# Minibinder design review: type 1 glutamine amidotransferase

The target is a type 1 glutamine amidotransferase from Micromonosporaceae.

Target sequence: MRNNAVVVDNGSLSTSVIRRLLVDQGWSTEVVPVDAIADVGPSVHAVVLTGTDVPVRDPLYDGEVDFIRRCPVPLLGICGGHQLIGRAFGVDIEQTAAVVGRSRVRLHADSPLNAGLPAEVELFQRHTYGLRAVPDGFVLTATSDSCAVEGIRHRTRELYGMQAHLEFRAEGRRIFRAFLDRASDLARTTR

Starting binder: MKAIEEVFESKEELLEAFEKLKKEKGIDRKNYTQIKIQQEGDIFSILVINDKTDIVYLFDAKV

Computed backbone of the complex, before any changes:
Amino acid sequence: MRNNAVVVDNGSLSTSVIRRLLVDQGWSTEVVPVDAIADVGPSVHAVVLTGTDVPVRDPLYDGEVDFIRRCPVPLLGICGGHQLIGRAFGVDIEQTAAVVGRSRVRLHADSPLNAGLPAEVELFQRHTYGLRAVPDGFVLTATSDSCAVEGIRHRTRELYGMQAHLEFRAEGRRIFRAFLDRASDLARTTR
Amino acid sequence: MKAIEEVFESKEELLEAFEKLKKEKGIDRKNYTQIKIQQEGDIFSILVINDKTDIVYLFDAKV
């Protein structure tokens, strides 16, 4: 049985790049716009939230915020998607000076997605917002000089956020693949 | 898939590099190439995606 992912398209410049990464890993995909988010059925094994082109506080995302709280499968939020996870769990999202380009990111051992990677990696940043704090019920999984909350993981759910755009550098794509591998493993053990 | 990213000091330098890329790689719609241009706040970006190859180009500049 083929693994299937829903990609929630929040208006990212790079949604099609994320879709390509899924296809390259043998996943089928369904790309849904923000206004078409619905409860996932049993054929969905993972959800990926793209970056946003509208500030994440906008009421446009109210439905996605509710979906994030209820999602029963592994979920990864990238950039604006990471910020929507923060919003869903009550964290202020603050505007910052633009951060664009390669940055050194310190990975913490608390995330299974970081296993087998160096303690520091180079990831690509493209954002003007960040989370003010780690949400209650989450742990910090990555930091950088430009962004104190680079990565988060829910303590008990398969719910992950990364501020960096994982799709643009090799070490980021390894984190993305680790998420997919974990989601695939979990789908297999629950059949 | 490989991504090639560059950050430029200005929009003008970015546009010069993009024109050079177009000439060098023959980038237009004929080769299944998508060109996406976006300005998000202070960041101007051009993303070049070829549907048939494994290479993506991302150019960014603070404006």

All structures and effects described here are computed, not measured by experiment.

## Candidate 1

The binder changes E to Q at position 40 and L to I at position 58, both on strands. E40 forms a salt bridge with target R126, and L58 lies against target F124 and F168. According to the prediction, the pair makes the binder about equally good at holding the target, so the baseline stays. Q40 hydrogen-bonds to the backbone of target T52, perhaps offsetting the lost bridge, while I58 makes only glancing contact.

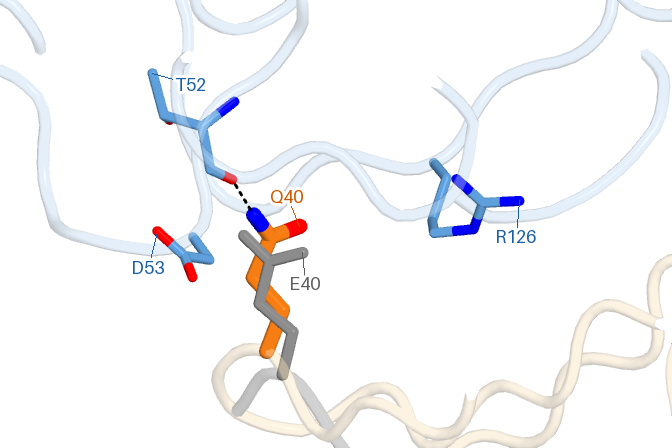
E to Q at position 40 beside target T52, D53 and R126, with the old side chain gray, the new one orange and the target blue. Only one of the repeated predictions is pictured each time, with dashes for its possible hydrogen bonds; only those that persist from model to model count as bonds in the text.

## Candidate 2

E to Q at position 40 returns with I to L at position 49, a strand residue resting on target V17. The predicted classification is affinity-enhancing, and both replacements enter the baseline. Q40 again trades target R126 for the T52 backbone, and L49 keeps V17. Binder K36 gains target L13, and binder I43 gains target H127 and T128. This wider packing may explain the gain, though neither replacement is isolated.

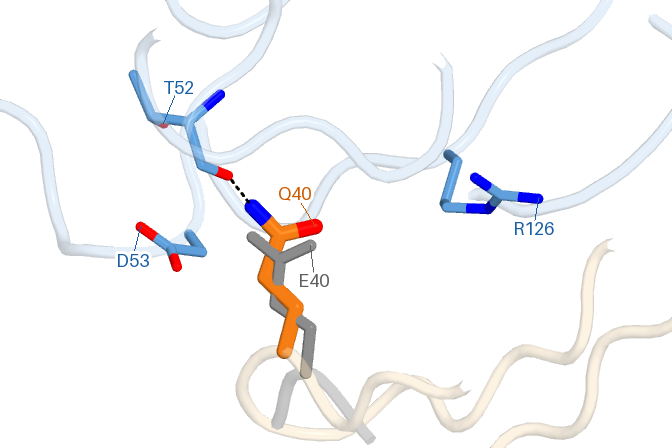
E to Q at position 40, with target T52, D53 and R126.

## Candidate 3

The replacements are Q to K at position 38 and I to E at position 55, both on strands. Q38 touches target L13 and hydrogen-bonds to the G11 backbone; I55 touches target V17 and F168. By the model's reckoning, this variant is a weaker binder than the baseline. K38 adds a salt bridge with target D53, but E55 makes no lasting contact. Lost hydrophobic packing may outweigh the new charge pair.

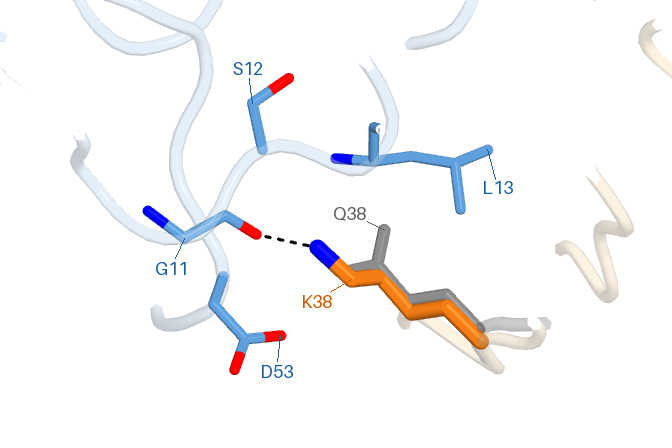
Q to K at position 38, with target G11, S12, L13 and D53.

## Candidate 4

Three strand residues change: E to M at position 5, L to I at position 58 and D to N at position 60. E5 pairs with target R169, L58 covers target F124 and F168, and D60 pairs with target R126. The prediction flags this as probably indistinguishable from the baseline, which stays. Both salt bridges go, but M5 lies across target F124, F168 and R169, so nonpolar contact may compensate.

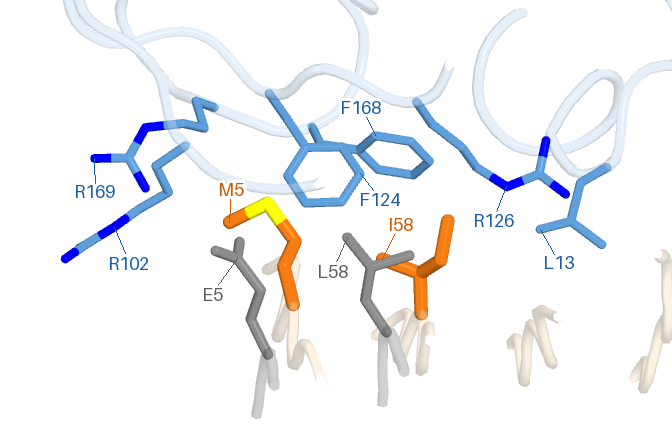
E to M at position 5 and L to I at position 58, with target F124, F168 and R169.

## Candidate 5

This candidate makes K to F at position 52, in a loop, and L to R at position 58. K52 has a backbone hydrogen bond with target R20, while L58 sits on target F124 and F168. Applied to the baseline, the pair is predicted to strongly disfavor binding. No reliable complex emerges. A positive charge on an aromatic patch near target R126 is a plausible cause, though F52 may contribute.

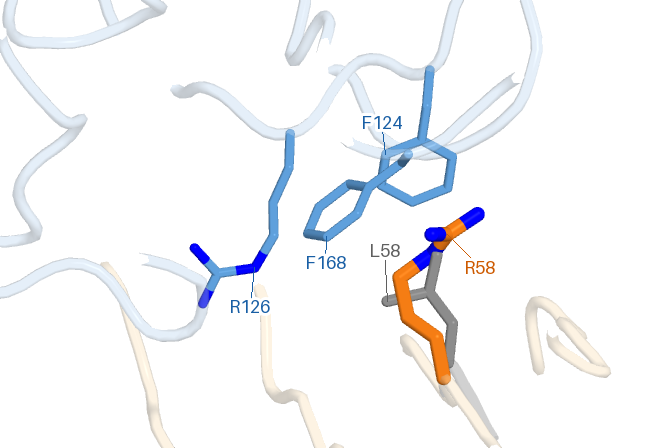
L to R at position 58, with target F124, R126 and F168.

## Candidate 6

The replacements are E to L at position 5, L to V at position 49 and D to F at position 60. The old residues pair with target R169, touch target V17 and pair with target R126, respectively. The modelled interaction loses much of its strength against the baseline. L5 and F60 both reach target F124 and F168, while V49 only brushes target S16. The contacts do not explain so large a loss, although bulky F60 may crowd R126.

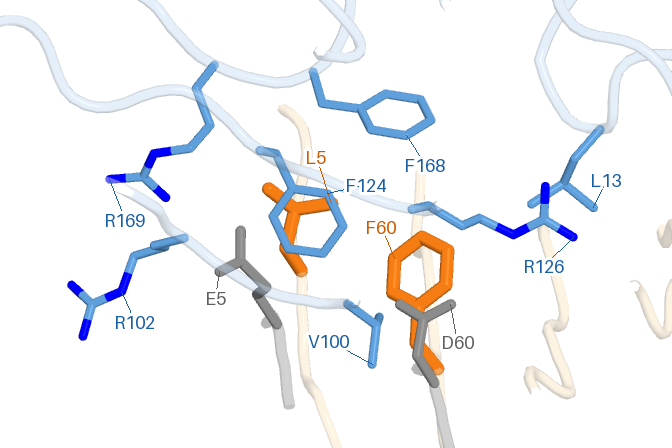
D to F at position 60 and E to L at position 5, with target V100, F124, R126 and F168.

## Candidate 7

The binder takes Q to D at position 38, S to Q at position 45 and D to Q at position 60. Q38 bonds to the target G11 backbone, while strand residues S45 and D60 both engage target R126. According to the prediction, the binder becomes far worse at holding the target, with no dependable placement. D38 may repel target D53, or the longer glutamines may crowd R126.

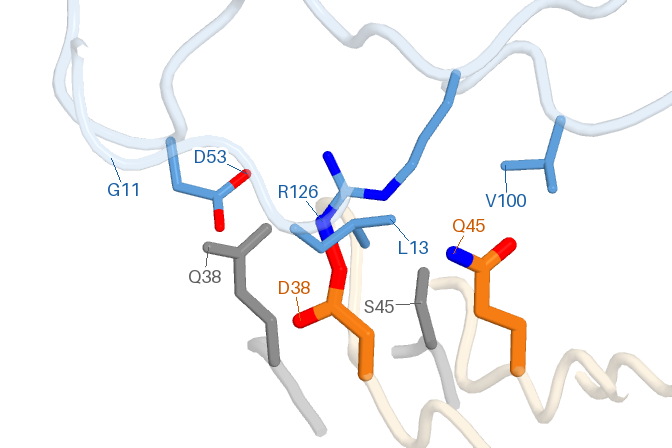
Q to D at position 38 and S to Q at position 45, with target G11, D53 and R126.

## Candidate 8

Here the changes are Q to R at position 38 and D to H at position 42. Q38 meets target G11 and L13, and loop residue D42 grazes target A98 and T128. The computed classification is affinity-reducing. R38 keeps the same partners and H42 remains peripheral, so the contacts offer little explanation. With K, D and R all appearing in poorer variants, position 38 may prefer a neutral side chain.

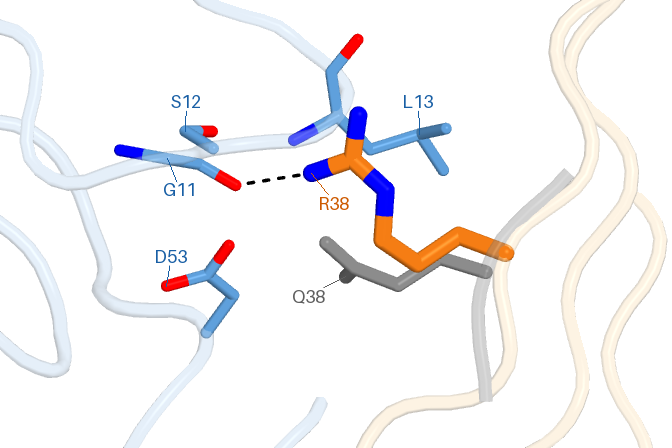
Q to R at position 38, with target G11, S12, L13 and D53.

## Candidate 9

The replacements are Q to E at position 34, D to E at position 51 and D to N at position 60. Strand residue Q34 skims target S16, loop residue D51 has no regular partner, and D60 meets target V100 and R126. By the model's reckoning, this variant is a stronger binder, and it becomes the baseline. E34 hydrogen-bonds to S16, E51 just reaches target R20, and N60 keeps V100 without the salt bridge. Binder M1 also settles against target V17, R20 and R173. The new contacts along the target's helices may help, but no replacement earns sole credit.

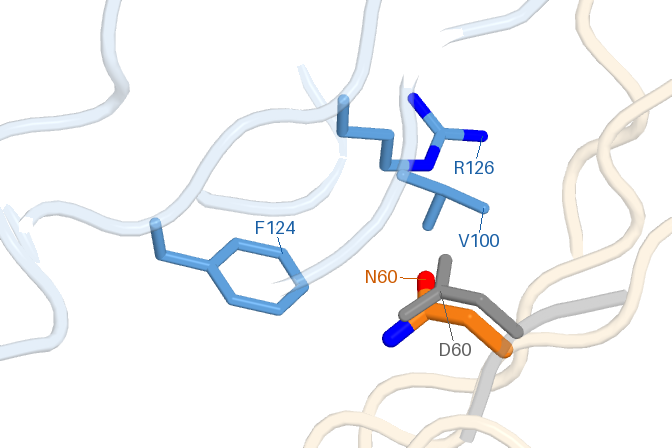
D to N at position 60, with target V100, F124 and R126.

## Candidate 10

E to M at position 5 accompanies D to A at position 54. E5 now pairs with target R102 and R169; strand residue D54 pairs with target R20, close to the like-charged D24. The prediction flags this as probably far looser than the baseline, and yields no credible complex. Since M5 was tolerated earlier, the loss of D54's salt bridge is the likelier cause.

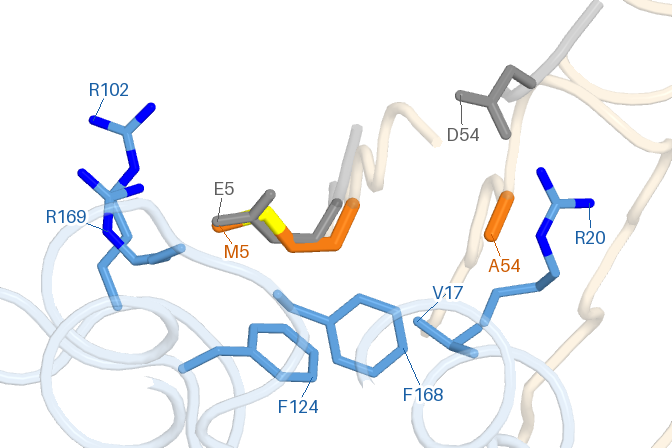
E to M at position 5 and D to A at position 54, with target R20, R102 and R169.

## Candidate 11

The changes are M to H at position 1, K to E at position 36 and D to E at position 54. Terminal M1 lies on target V17 and R20, strand residue K36 meets target L13 and the S12 backbone, and D54 pairs with R20. Applied to the baseline, these are predicted to strongly disfavor binding, leaving the binder's position uncertain. H1 is less hydrophobic, E36 cannot donate lysine's hydrogen bond, and E54 may approach target D24; any could be responsible.

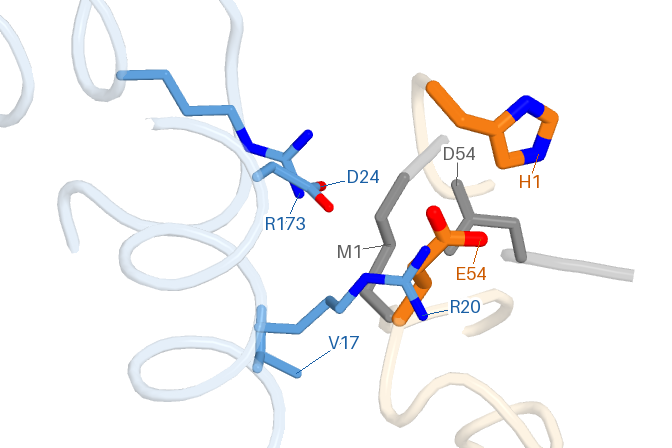
M to H at position 1 and D to E at position 54, overlaid on the baseline's pose, with target V17, R20, D24 and R173.

## Candidate 12

This candidate combines E to M at position 5 with L to I at position 58. E5 bridges target R102 and R169, and L58 covers target F124 and F168. The modelled interaction roughly keeps the strength of the baseline, which stays. M5 spreads over F124, F168 and R169, while I58 retains F168. Packing appears to substitute for charge pairing.

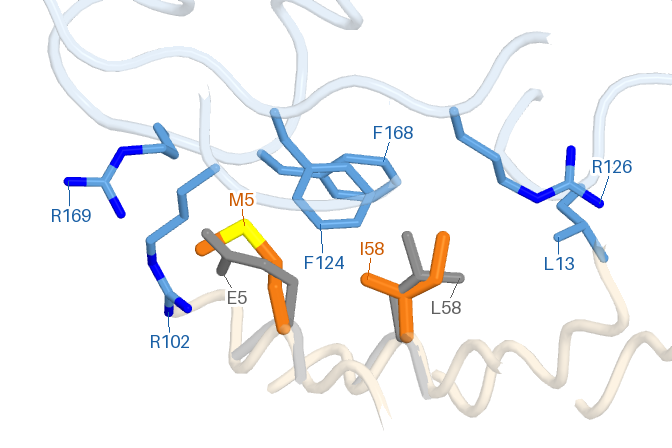
E to M at position 5 and L to I at position 58, with target R102, F124, F168 and R169.

## Candidate 13

E to M at position 5 comes with I to V at position 46. E5 holds target R102 and R169, whereas strand residue I46 has no persistent target contact. According to the prediction, the binder holds the target about as well as before, and the baseline stays. V46 also remains off the interface, making this the clearest sign that M5's aromatic packing is an even trade.

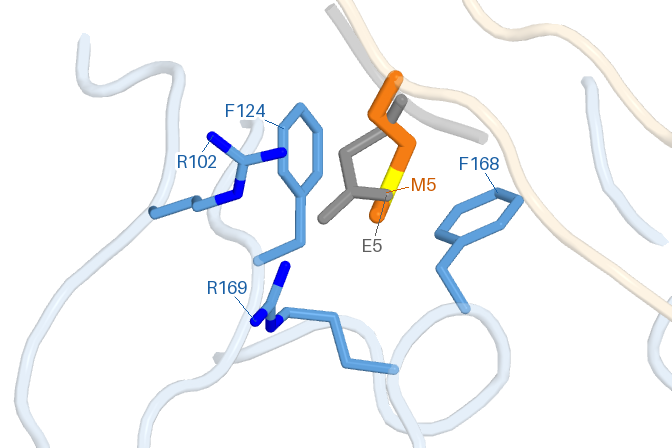
E to M at position 5, with target R102, F124, F168 and R169.

## Candidate 14

E to M at position 5, facing target R102 and R169, joins K to I at position 62. Strand residue K62 touches target A98 and V100 and hydrogen-bonds to the A98 backbone. The predicted classification is roughly affinity-neutral, so neither is kept. M5 packs as before, and I62 retains both neighbors without the bond, suggesting that nonpolar contact suffices here.

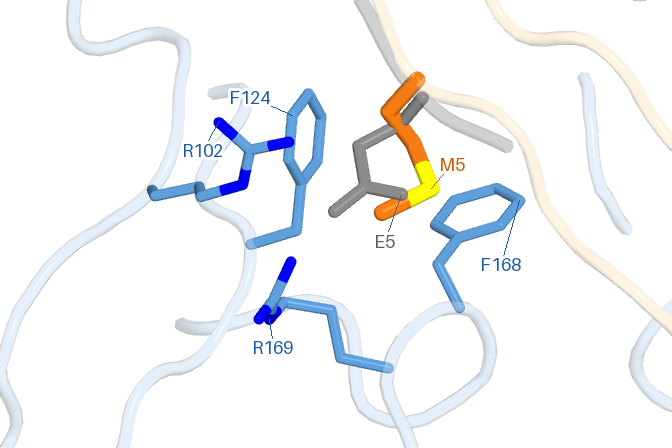
E to M at position 5, beside target R102, F124, F168 and R169.

## Candidate 15

The replacements are E to R at position 5 and K to Q at position 36. E5 pairs with target R102 and R169, and K36 meets target S12 and L13. By the model's reckoning, this variant is a far weaker binder, with no trustworthy pose. R5 would probably repel both arginines, and shorter Q36 may miss the S12 backbone.

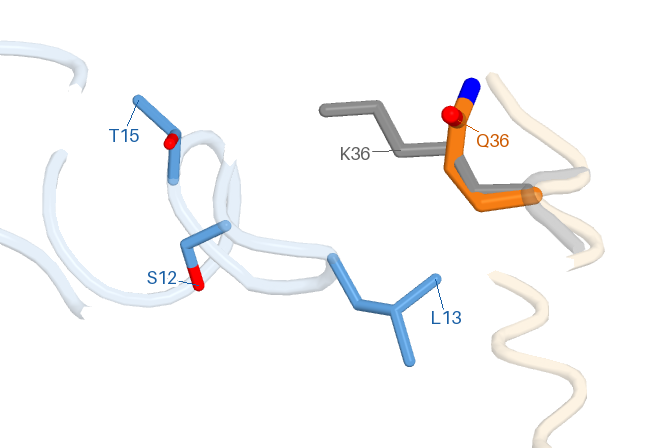
K to Q at position 36, overlaid on the baseline's pose, with target S12, L13 and T15.

## Candidate 16

The binder takes E to M at position 5, I to T at position 55 and L to I at position 58. E5 engages target R102 and R169, I55 now lacks a stable partner, and L58 covers target F124 and F168. The prediction flags this as probably indistinguishable from the baseline, which stays. M5 and I58 both reach those phenylalanines and T55 stays clear, so the aromatic patch seems adequately covered.

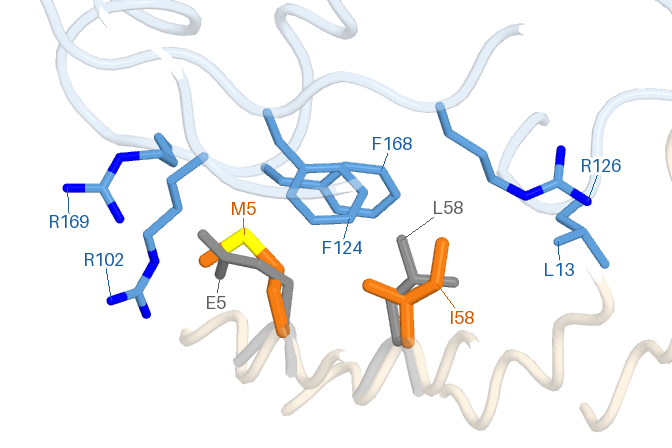
E to M at position 5 and L to I at position 58, with target R102, F124, F168 and R169.

## The resulting design

The best design is candidate 9, which includes the replacements from candidate 2. It is predicted to bind far better than the start, with a confidently modelled interface.

Final binder: MKAIEEVFESKEELLEAFEKLKKEKGIDRKNYTEIKIQQQGDIFSILVLNEKTDIVYLFNAKV

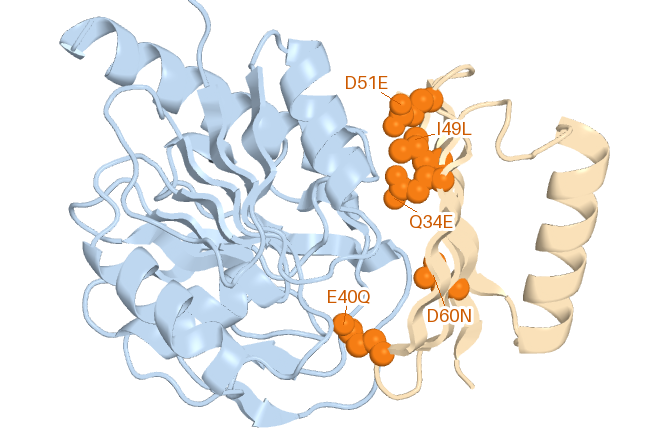
The final complex, with the target pale blue, the binder pale orange and side chains that differ from the start as orange spheres.

## What this target wants

The predictions favor a sheet that lays hydrophobic side chains across the target. Binder A3, L47 and L58 cover target F168, with L58 also on F124; binder M1 and V56 cover target V17; and binder V7 and I43 meet target V100. Position 58 accepts L or I, position 5 accepts E or M, and position 62 accepts K or I.

Around this packing, they favor specific polar partners: binder E34 for target S16, and binder K36, Q38 and Q40 for the backbones of target S12, G11 and T52. Binder D54 pairs with target R20. Target R126 appears content with neutral hydrogen bonds from binder Q38 and S45, with a compact N at binder position 60.

The predictions argue against R at binder positions 5 or 58, charge at 38, F or Q at 60, and replacing K36 or D54. Each warning comes from combined replacements, so individual blame remains an inference.